The target is the CdiI C-terminal domain-containing protein from Sorangium cellulosum.

Target sequence: MGLIGERTRLAVDIGECWEGSKQNQHIKVWLGGKDITSVDDVVYLPTFYNNLKNDIEKLKSYAYVSTDDDPSDEALFAHFEATDAVQHRILSLDSTTMSARCYYVYSPDSSYIIFSYWDERHEPRSEAGRVFRVDIEREEIIDTLQEALQNISTKWY

Starting minibinder: GLLEKLKNLKQAVKDLKFHEGKVKRYIKEAKERGSHPLYLKDLQDELKIVYENFVEFAEILAEMEKEAKKNYKGKEGEEMMKVVKETKKIL

A model of the two together, with the target as the first chain:
Amino acid sequence: MGLIGERTRLAVDIGECWEGSKQNQHIKVWLGGKDITSVDDVVYLPTFYNNLKNDIEKLKSYAYVSTDDDPSDEALFAHFEATDAVQHRILSLDSTTMSARCYYVYSPDSSYIIFSYWDERHEPRSEAGRVFRVDIEREEIIDTLQEALQNISTKWY
Amino acid sequence: GLLEKLKNLKQAVKDLKFHEGKVKRYIKEAKERGSHPLYLKDLQDELKIVYENFVEFAEILAEMEKEAKKNYKGKEGEEMMKVVKETKKIL
């Protein structure tokens, strides 16, 4: 049990098992100082484990994107949503993180996550629909997720 | 022993009821707020989890039934088989 990573960038806070369960665990995910699991933090470990693995592999294989455009974070987020940019999608780890849509961007001179909450699943409501940005190195994301993966791996693998 | 097997089965039922509750919540949200993709995704994912828990629960019951027939005689075996059979009715 404990906090992995940095709440102001990316953190996974592994709590106690939910009511003695081997499969359901209290886990909070923090992104940019915000708890993206604030509505529901009881994760289903098999799904969470597999999606951590998938995100780590996606990040390791993520190719630089050359771009001549420099859109605002809001415009880029809207573009990713409109095009269903699955190659940029991260932190869809379990139903508990679905209140936030998170996209990773990696270019030669920047590495960051943009994310937004949708209206009905977020507190405070004043932040719903806003796009937030977290500058974070690819390796810091990978290291945080790998440590979380190691921490929970003994329960299922 | 029998008590340990019953504890494991009780936890499996508790886990299943937890996920059933999530399915009910997500269905309610989808009805009230429309078929937004996020509501449908949550529902689809939770239904898969419920299915996986039913499979795991059935595997636990099958293992208990096999163990009861093989390792428990008399009253203890009959009591364990009764629990298995009554639990199968709930499924």

All structures and outcomes here are computed predictions, and none has been confirmed by experiment.

Q: The starting binder is the first reference. Its N53, in helix 2, hydrogen-bonds to target Q23. Does N53L improve predicted binding?

A: No, it is roughly neutral, and the reference stays. Leucine cannot make that bond but rests against target Y44, so nonpolar contact may offset the loss.

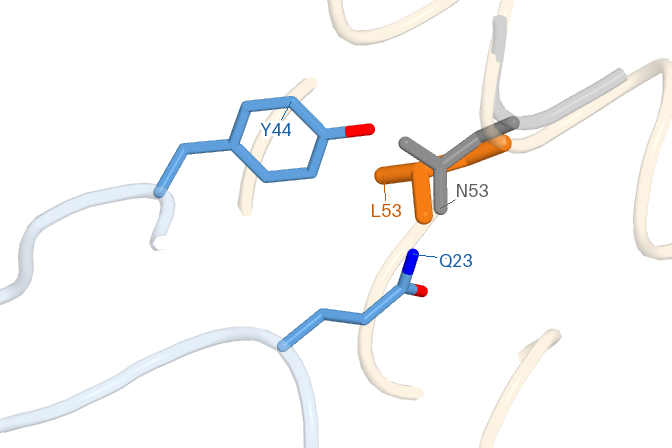
N53L is shown near target Q23 and Y44, with the old side chain gray, the new one orange and target residues blue. Dashes in these pictures mark polar contacts in a single prediction; the text counts only contacts that most of the models share.

Q: Does N53K, replacing the same partner of target Q23, compromise predicted recognition?

A: Yes. The candidate cannot be placed reliably on the target. Since leucine is tolerated, lysine's charge or length is a likelier cause than the missing hydrogen bond.

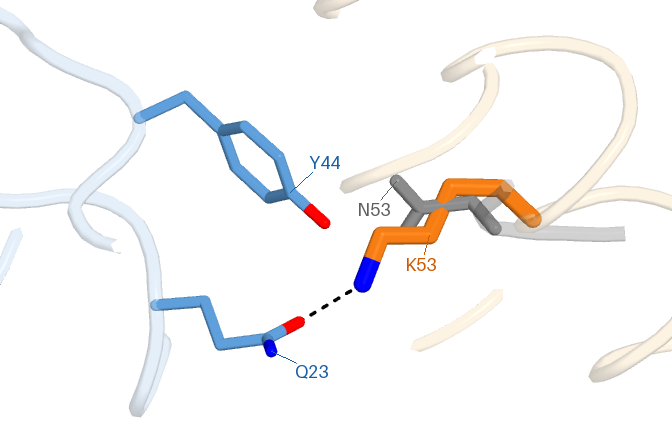
N53K is shown with target Q23 and Y44.

Q: Binder Y39, in helix 2, lies against target W118. Does Y39R help or hurt predicted binding?

A: Neither. The binder shifts, and arginine forms a salt bridge with target D84 while approaching the positive R89. Attraction and repulsion may roughly cancel.

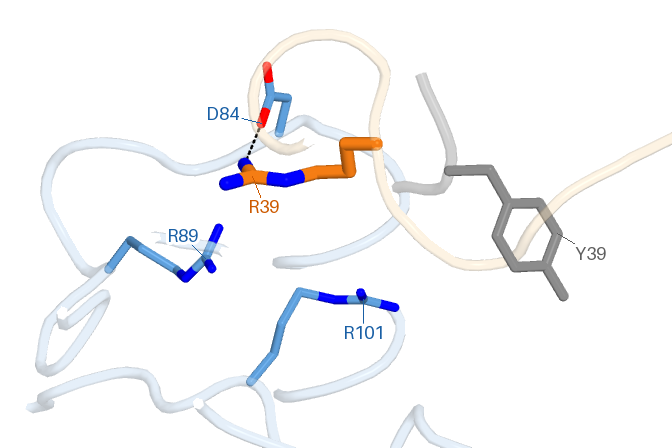
Y39R is shown with target D84, R89 and R101, the old binder laid onto the new pose.

Q: Binder D15, in helix 1, hydrogen-bonds to target S21 and N24 and touches Q23. Does D15N give better predicted affinity than the reference has?

A: No, poorer, and the binder's placement becomes uncertain. Asparagine keeps the size but loses the charge and trades an acceptor for a donor, suggesting that this target loop prefers a carboxylate.

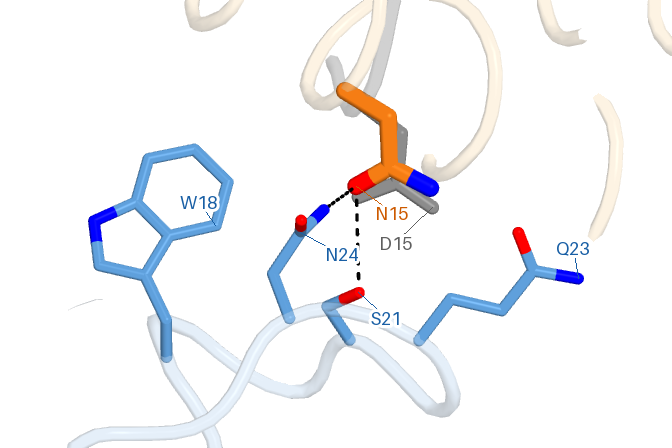
D15N is shown with target W18, S21, Q23 and N24.

Q: Suppose E29R replaced the helix 1 glutamate that forms a salt bridge with target R121. What would happen to predicted binding?

A: It would probably weaken. Arginine settles against target W118 in a shifted pose, while binder L38 and Y39 leave that ring. Reversing the charge facing R121 plausibly drives the rearrangement.

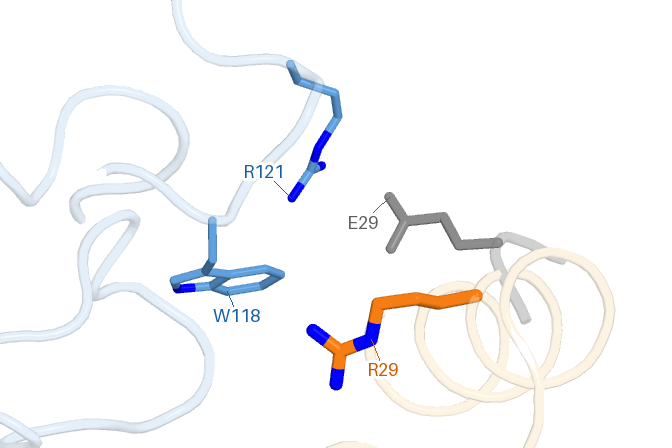
E29R is shown with target W118 and R121.

Q: Binder R25, in helix 1, pairs with target D40 near R121. In helix 2, I49 touches target Y44 and E52 hydrogen-bonds to it. Do R25E, I49V and E52R together improve predicted binding?

A: No, they make it worse, and no dependable arrangement emerges. Glutamate could repel D40, and the other substitutions could disturb Y44, but their effects cannot be separated.

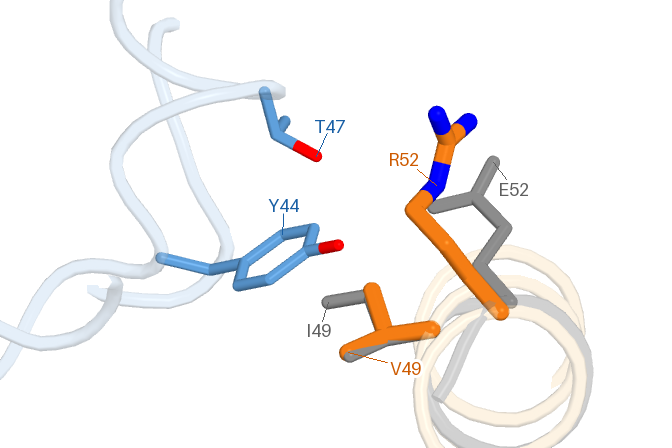
I49V and E52R are shown with target Y44 and T47.

Q: In helix 1, binder Q11 touches target S21, and F18 meets target W18, N24 and V42. Helix 2's E46 grazes target S95. Do Q11Y, F18L and E46H compromise predicted recognition?

A: Yes. Leucine keeps phenylalanine's partners, tyrosine brushes target E19 and histidine meets target Y44. The binder shifts and its D15 loses the bond to S21, which may contribute, though no single substitution can be blamed.

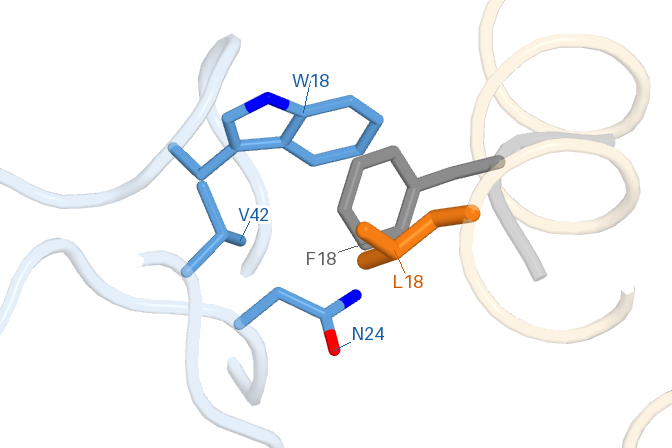
F18L is shown with target W18, N24 and V42.

Q: Binder K22, in helix 1, forms a salt bridge with target D40 and hydrogen-bonds to the backbone of target V42. Does K22Q help or hurt predicted binding?

A: It helps greatly, and this candidate becomes the reference. Glutamine only skims target D40 and T96, but the binder repositions, bringing its N8 and L9 onto target W156. The benefit probably comes from this new pose, which lysine's bonds may have discouraged.

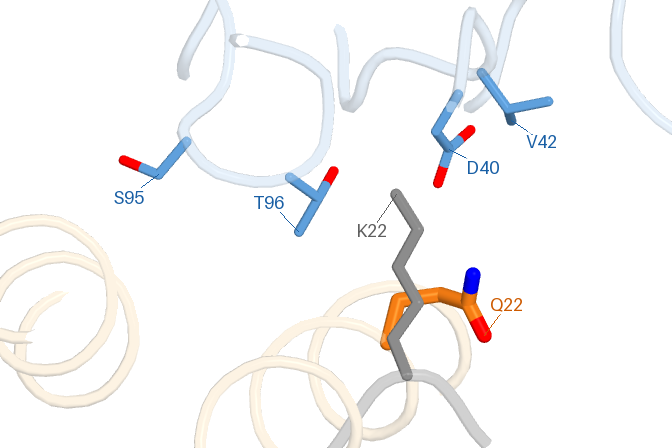
K22Q is shown with target D40, V42, S95 and T96.

Q: Binder D15 now hydrogen-bonds to target S21 and the backbone of target K22 and Q23, while its own backbone bonds to N24. Does D15H give better predicted affinity than the reference has?

A: No, far poorer. Histidine bonds to S21 and Q23, but the backbone bonds disappear, and binder N8 and L9 leave target W156. The ring seems unable to fit the loop as a compact carboxylate does.

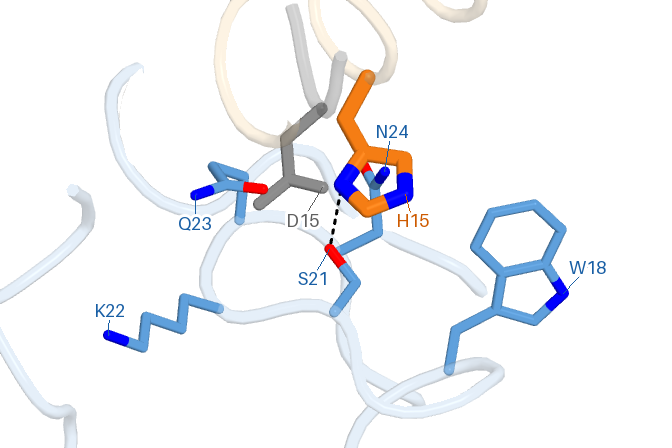
D15H is shown with target W18, S21, K22, Q23 and N24.

Q: Binder loop residue H36 hydrogen-bonds to target E81 and, like Y39, touches target W118. Y51, in helix 2, has no lasting target contact. Suppose H36N, Y39K and Y51K were introduced. What would happen to predicted binding?

A: It would likely improve, and all three enter the reference. Asparagine preserves histidine's contacts, and K51 stays uninvolved. K39 retains W118 and adds salt bridges to target D119 and E120, despite nearby R121. That pairing is a plausible cause, but Y39K is never tried alone.

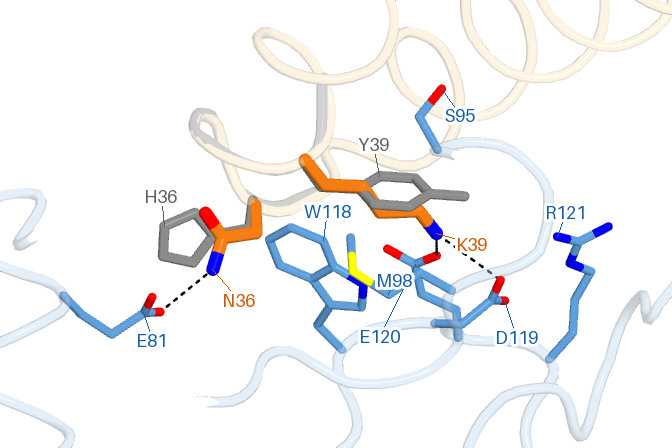
Y39K and H36N are shown with target E81, S95, M98, W118, D119, E120 and R121.

Q: Binder Y26, in helix 1, hydrogen-bonds to target D40 and lies against T96 and R121. Does Y26R improve predicted binding?

A: No, it is roughly neutral and is not kept. Arginine still touches T96 and R121, and bonds to T96's backbone and target D119. Losing D40 and crowding R121's positive charge may cancel those gains.

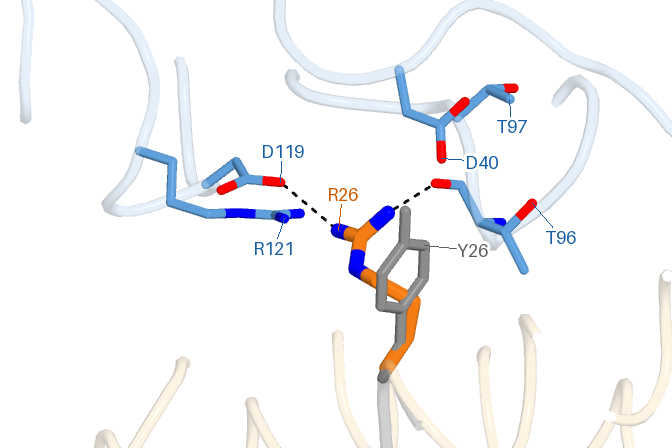
Y26R is shown with target D40, T96, T97, D119 and R121.

Q: In helix 1, binder L16 touches target Y44, and Q22 skims target D40 and T96. Helix 2's L38 meets target E81 and R101. Do L16T, Q22M and L38I compromise predicted recognition?

A: Yes. Threonine adds a hydrogen bond to Y44, but methionine only grazes D40 and isoleucine loses E81. Binder E29 also loses its salt bridge with target R121. These losses may outweigh the new bond, with no one substitution clearly responsible.

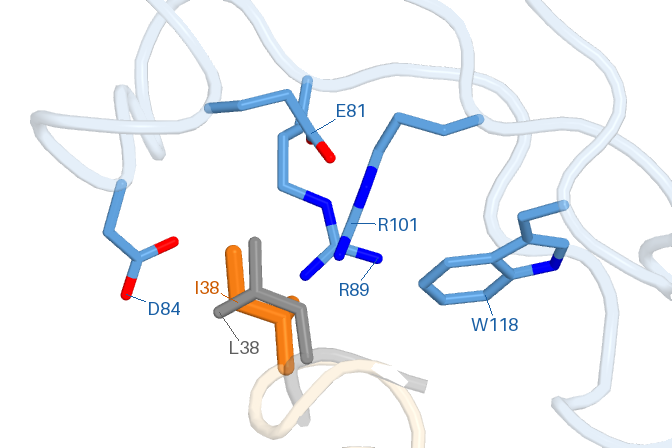
L38I is shown with target E81, D84, R89, R101 and W118.

Q: Binder L9, early in helix 1, rests on target W156. Does L9P help or hurt predicted binding?

A: It hurts. Proline makes no lasting contact, and binder N8 and A12 also leave W156. Lacking a backbone NH, proline probably distorts the helical turns facing the tryptophan.

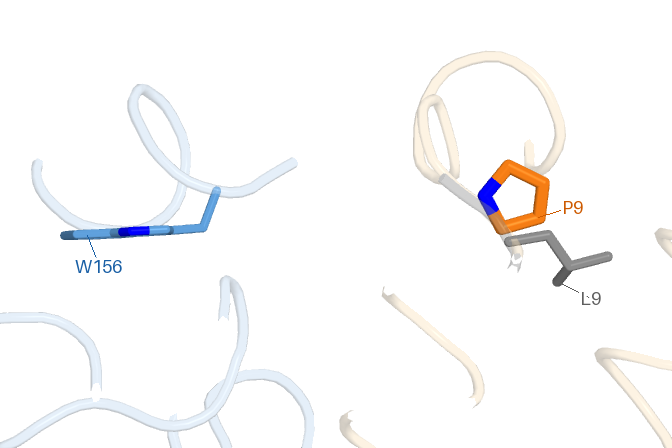
L9P is shown with target W156.

Q: Does D15T, replacing the aspartate bonded into the target's S21 to N24 loop, give better predicted affinity than the reference has?

A: No, far poorer. Threonine bonds only to target Q23 and touches Y44, while binder N8 and L9 lose target W156. Like asparagine and histidine, it lacks the carboxylate that appears to anchor helix 1.

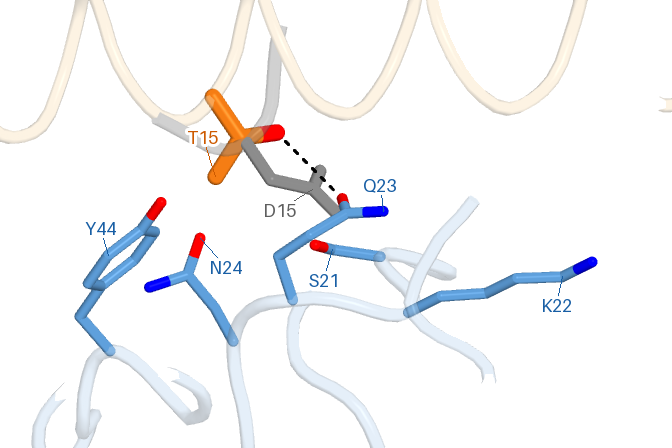
D15T is shown with target S21, K22, Q23, N24 and Y44.

Q: In helix 1, binder K5 grazes target W156, A12 sits against it, and Y26 contacts target D40, T96 and R121. Suppose K5H, A12F and Y26F were introduced. What would happen to predicted binding?

A: It would probably weaken. H5 loses contact, F12 meets target K22 and Q23 instead, and F26 loses the D40 bond. Binder N8, L9 and F57 all leave W156. Because Y26R gives up the D40 bond harmlessly, bulk at position 12 is a stronger suspect, though unproven.

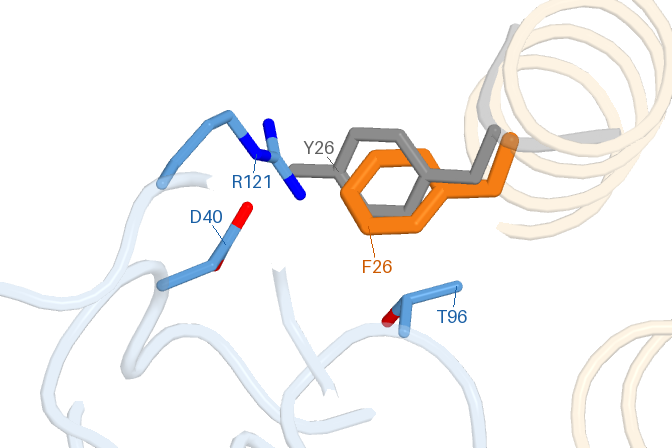
Y26F is shown with target D40, T96 and R121.

Q: Binder H19, in helix 1, touches target Y44, and loop residue S35 hydrogen-bonds to target E120. K82, in helix 3, has no lasting contact. Do H19Y, S35T and K82E improve predicted binding?

A: No, they make it worse. Threonine keeps its bond and E82 stays uninvolved. Tyrosine adds target D94 and T96, while binder V23 loses T96 and Y26 loses target R121. Crowding is possible, but the contacts do not settle the cause.

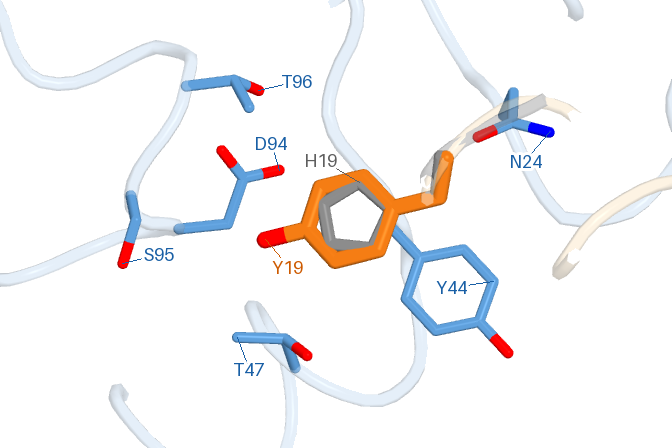
H19Y is shown with target N24, Y44, T47, D94, S95 and T96.

Q: Binder F18 touches target W18 and N24, Y26 contacts target D40, T96 and R121, and E29 pairs with R121. Do F18D, Y26R and E29L compromise predicted recognition?

A: Yes. Arginine pairs with D40, but aspartate retains only W18 and leucine loses the target. Y26R alone is neutral, so the lost aromatic surface or the missing R121 salt bridge probably matters more.

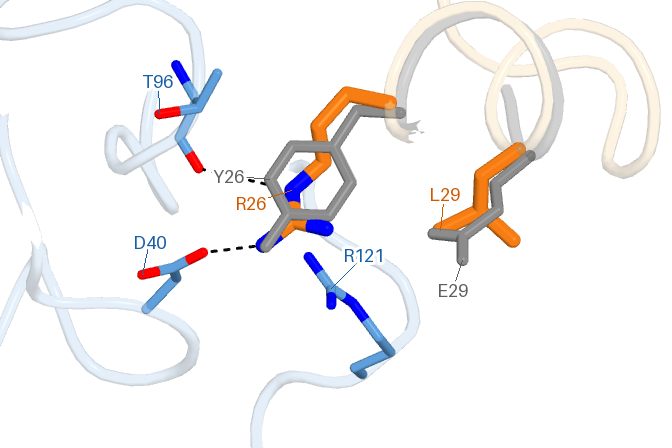
Y26R and E29L are shown with target D40, T96 and R121.

Q: Binder L16 rests against target Y44. Does L16F help or hurt predicted binding?

A: It hurts badly. Phenylalanine hardly reaches Y44, binder N8 and L9 leave target W156, and Y26 leaves target R121. The larger ring probably fits poorly and disturbs the seating of helix 1.

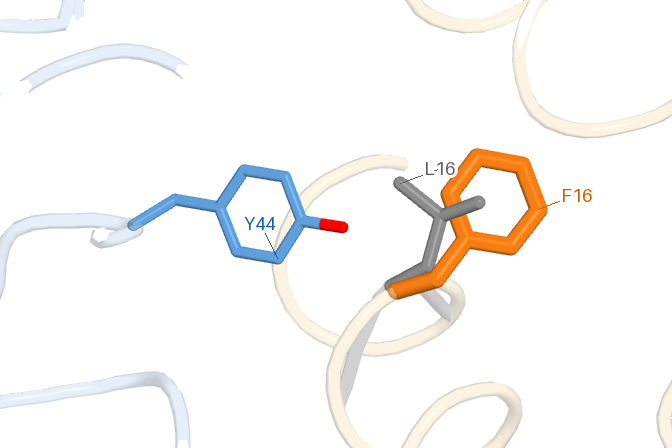
L16F is shown with target Y44.

The best design carries K22Q, H36N, Y39K and Y51K, and is predicted to bind far better than the starting binder, with a confidently modelled interface.

Final sequence: GLLEKLKNLKQAVKDLKFHEGQVKRYIKEAKERGSNPLKLKDLQDELKIVKENFVEFAEILAEMEKEAKKNYKGKEGEEMMKVVKETKKIL

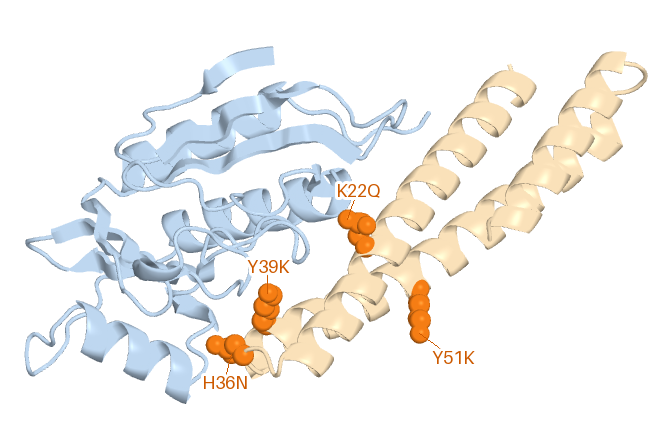
The final complex shows the target in pale blue and the binder in pale orange, with side chains that differ from the start as orange spheres.

The predictions favor a binder that covers target W156 with N8, L9, a small A12 and the nonpolar F57, I60 and M64. They favor aspartate at binder position 15 for the target's S21 to N24 loop, leucine at 16 against target Y44, and glutamine over lysine at 22. Glutamate suits position 29, opposite target R121. With less certainty, they favor phenylalanine at 18 against target W18, asparagine at 36 for target E81, and lysine at 39 for target W118, D119 and E120. Position 26 accepts tyrosine or arginine.

They argue against replacing binder D15, putting proline at 9, adding bulk at 16 and perhaps 12, or placing positive charge at 29 or, in the starting pose, 53.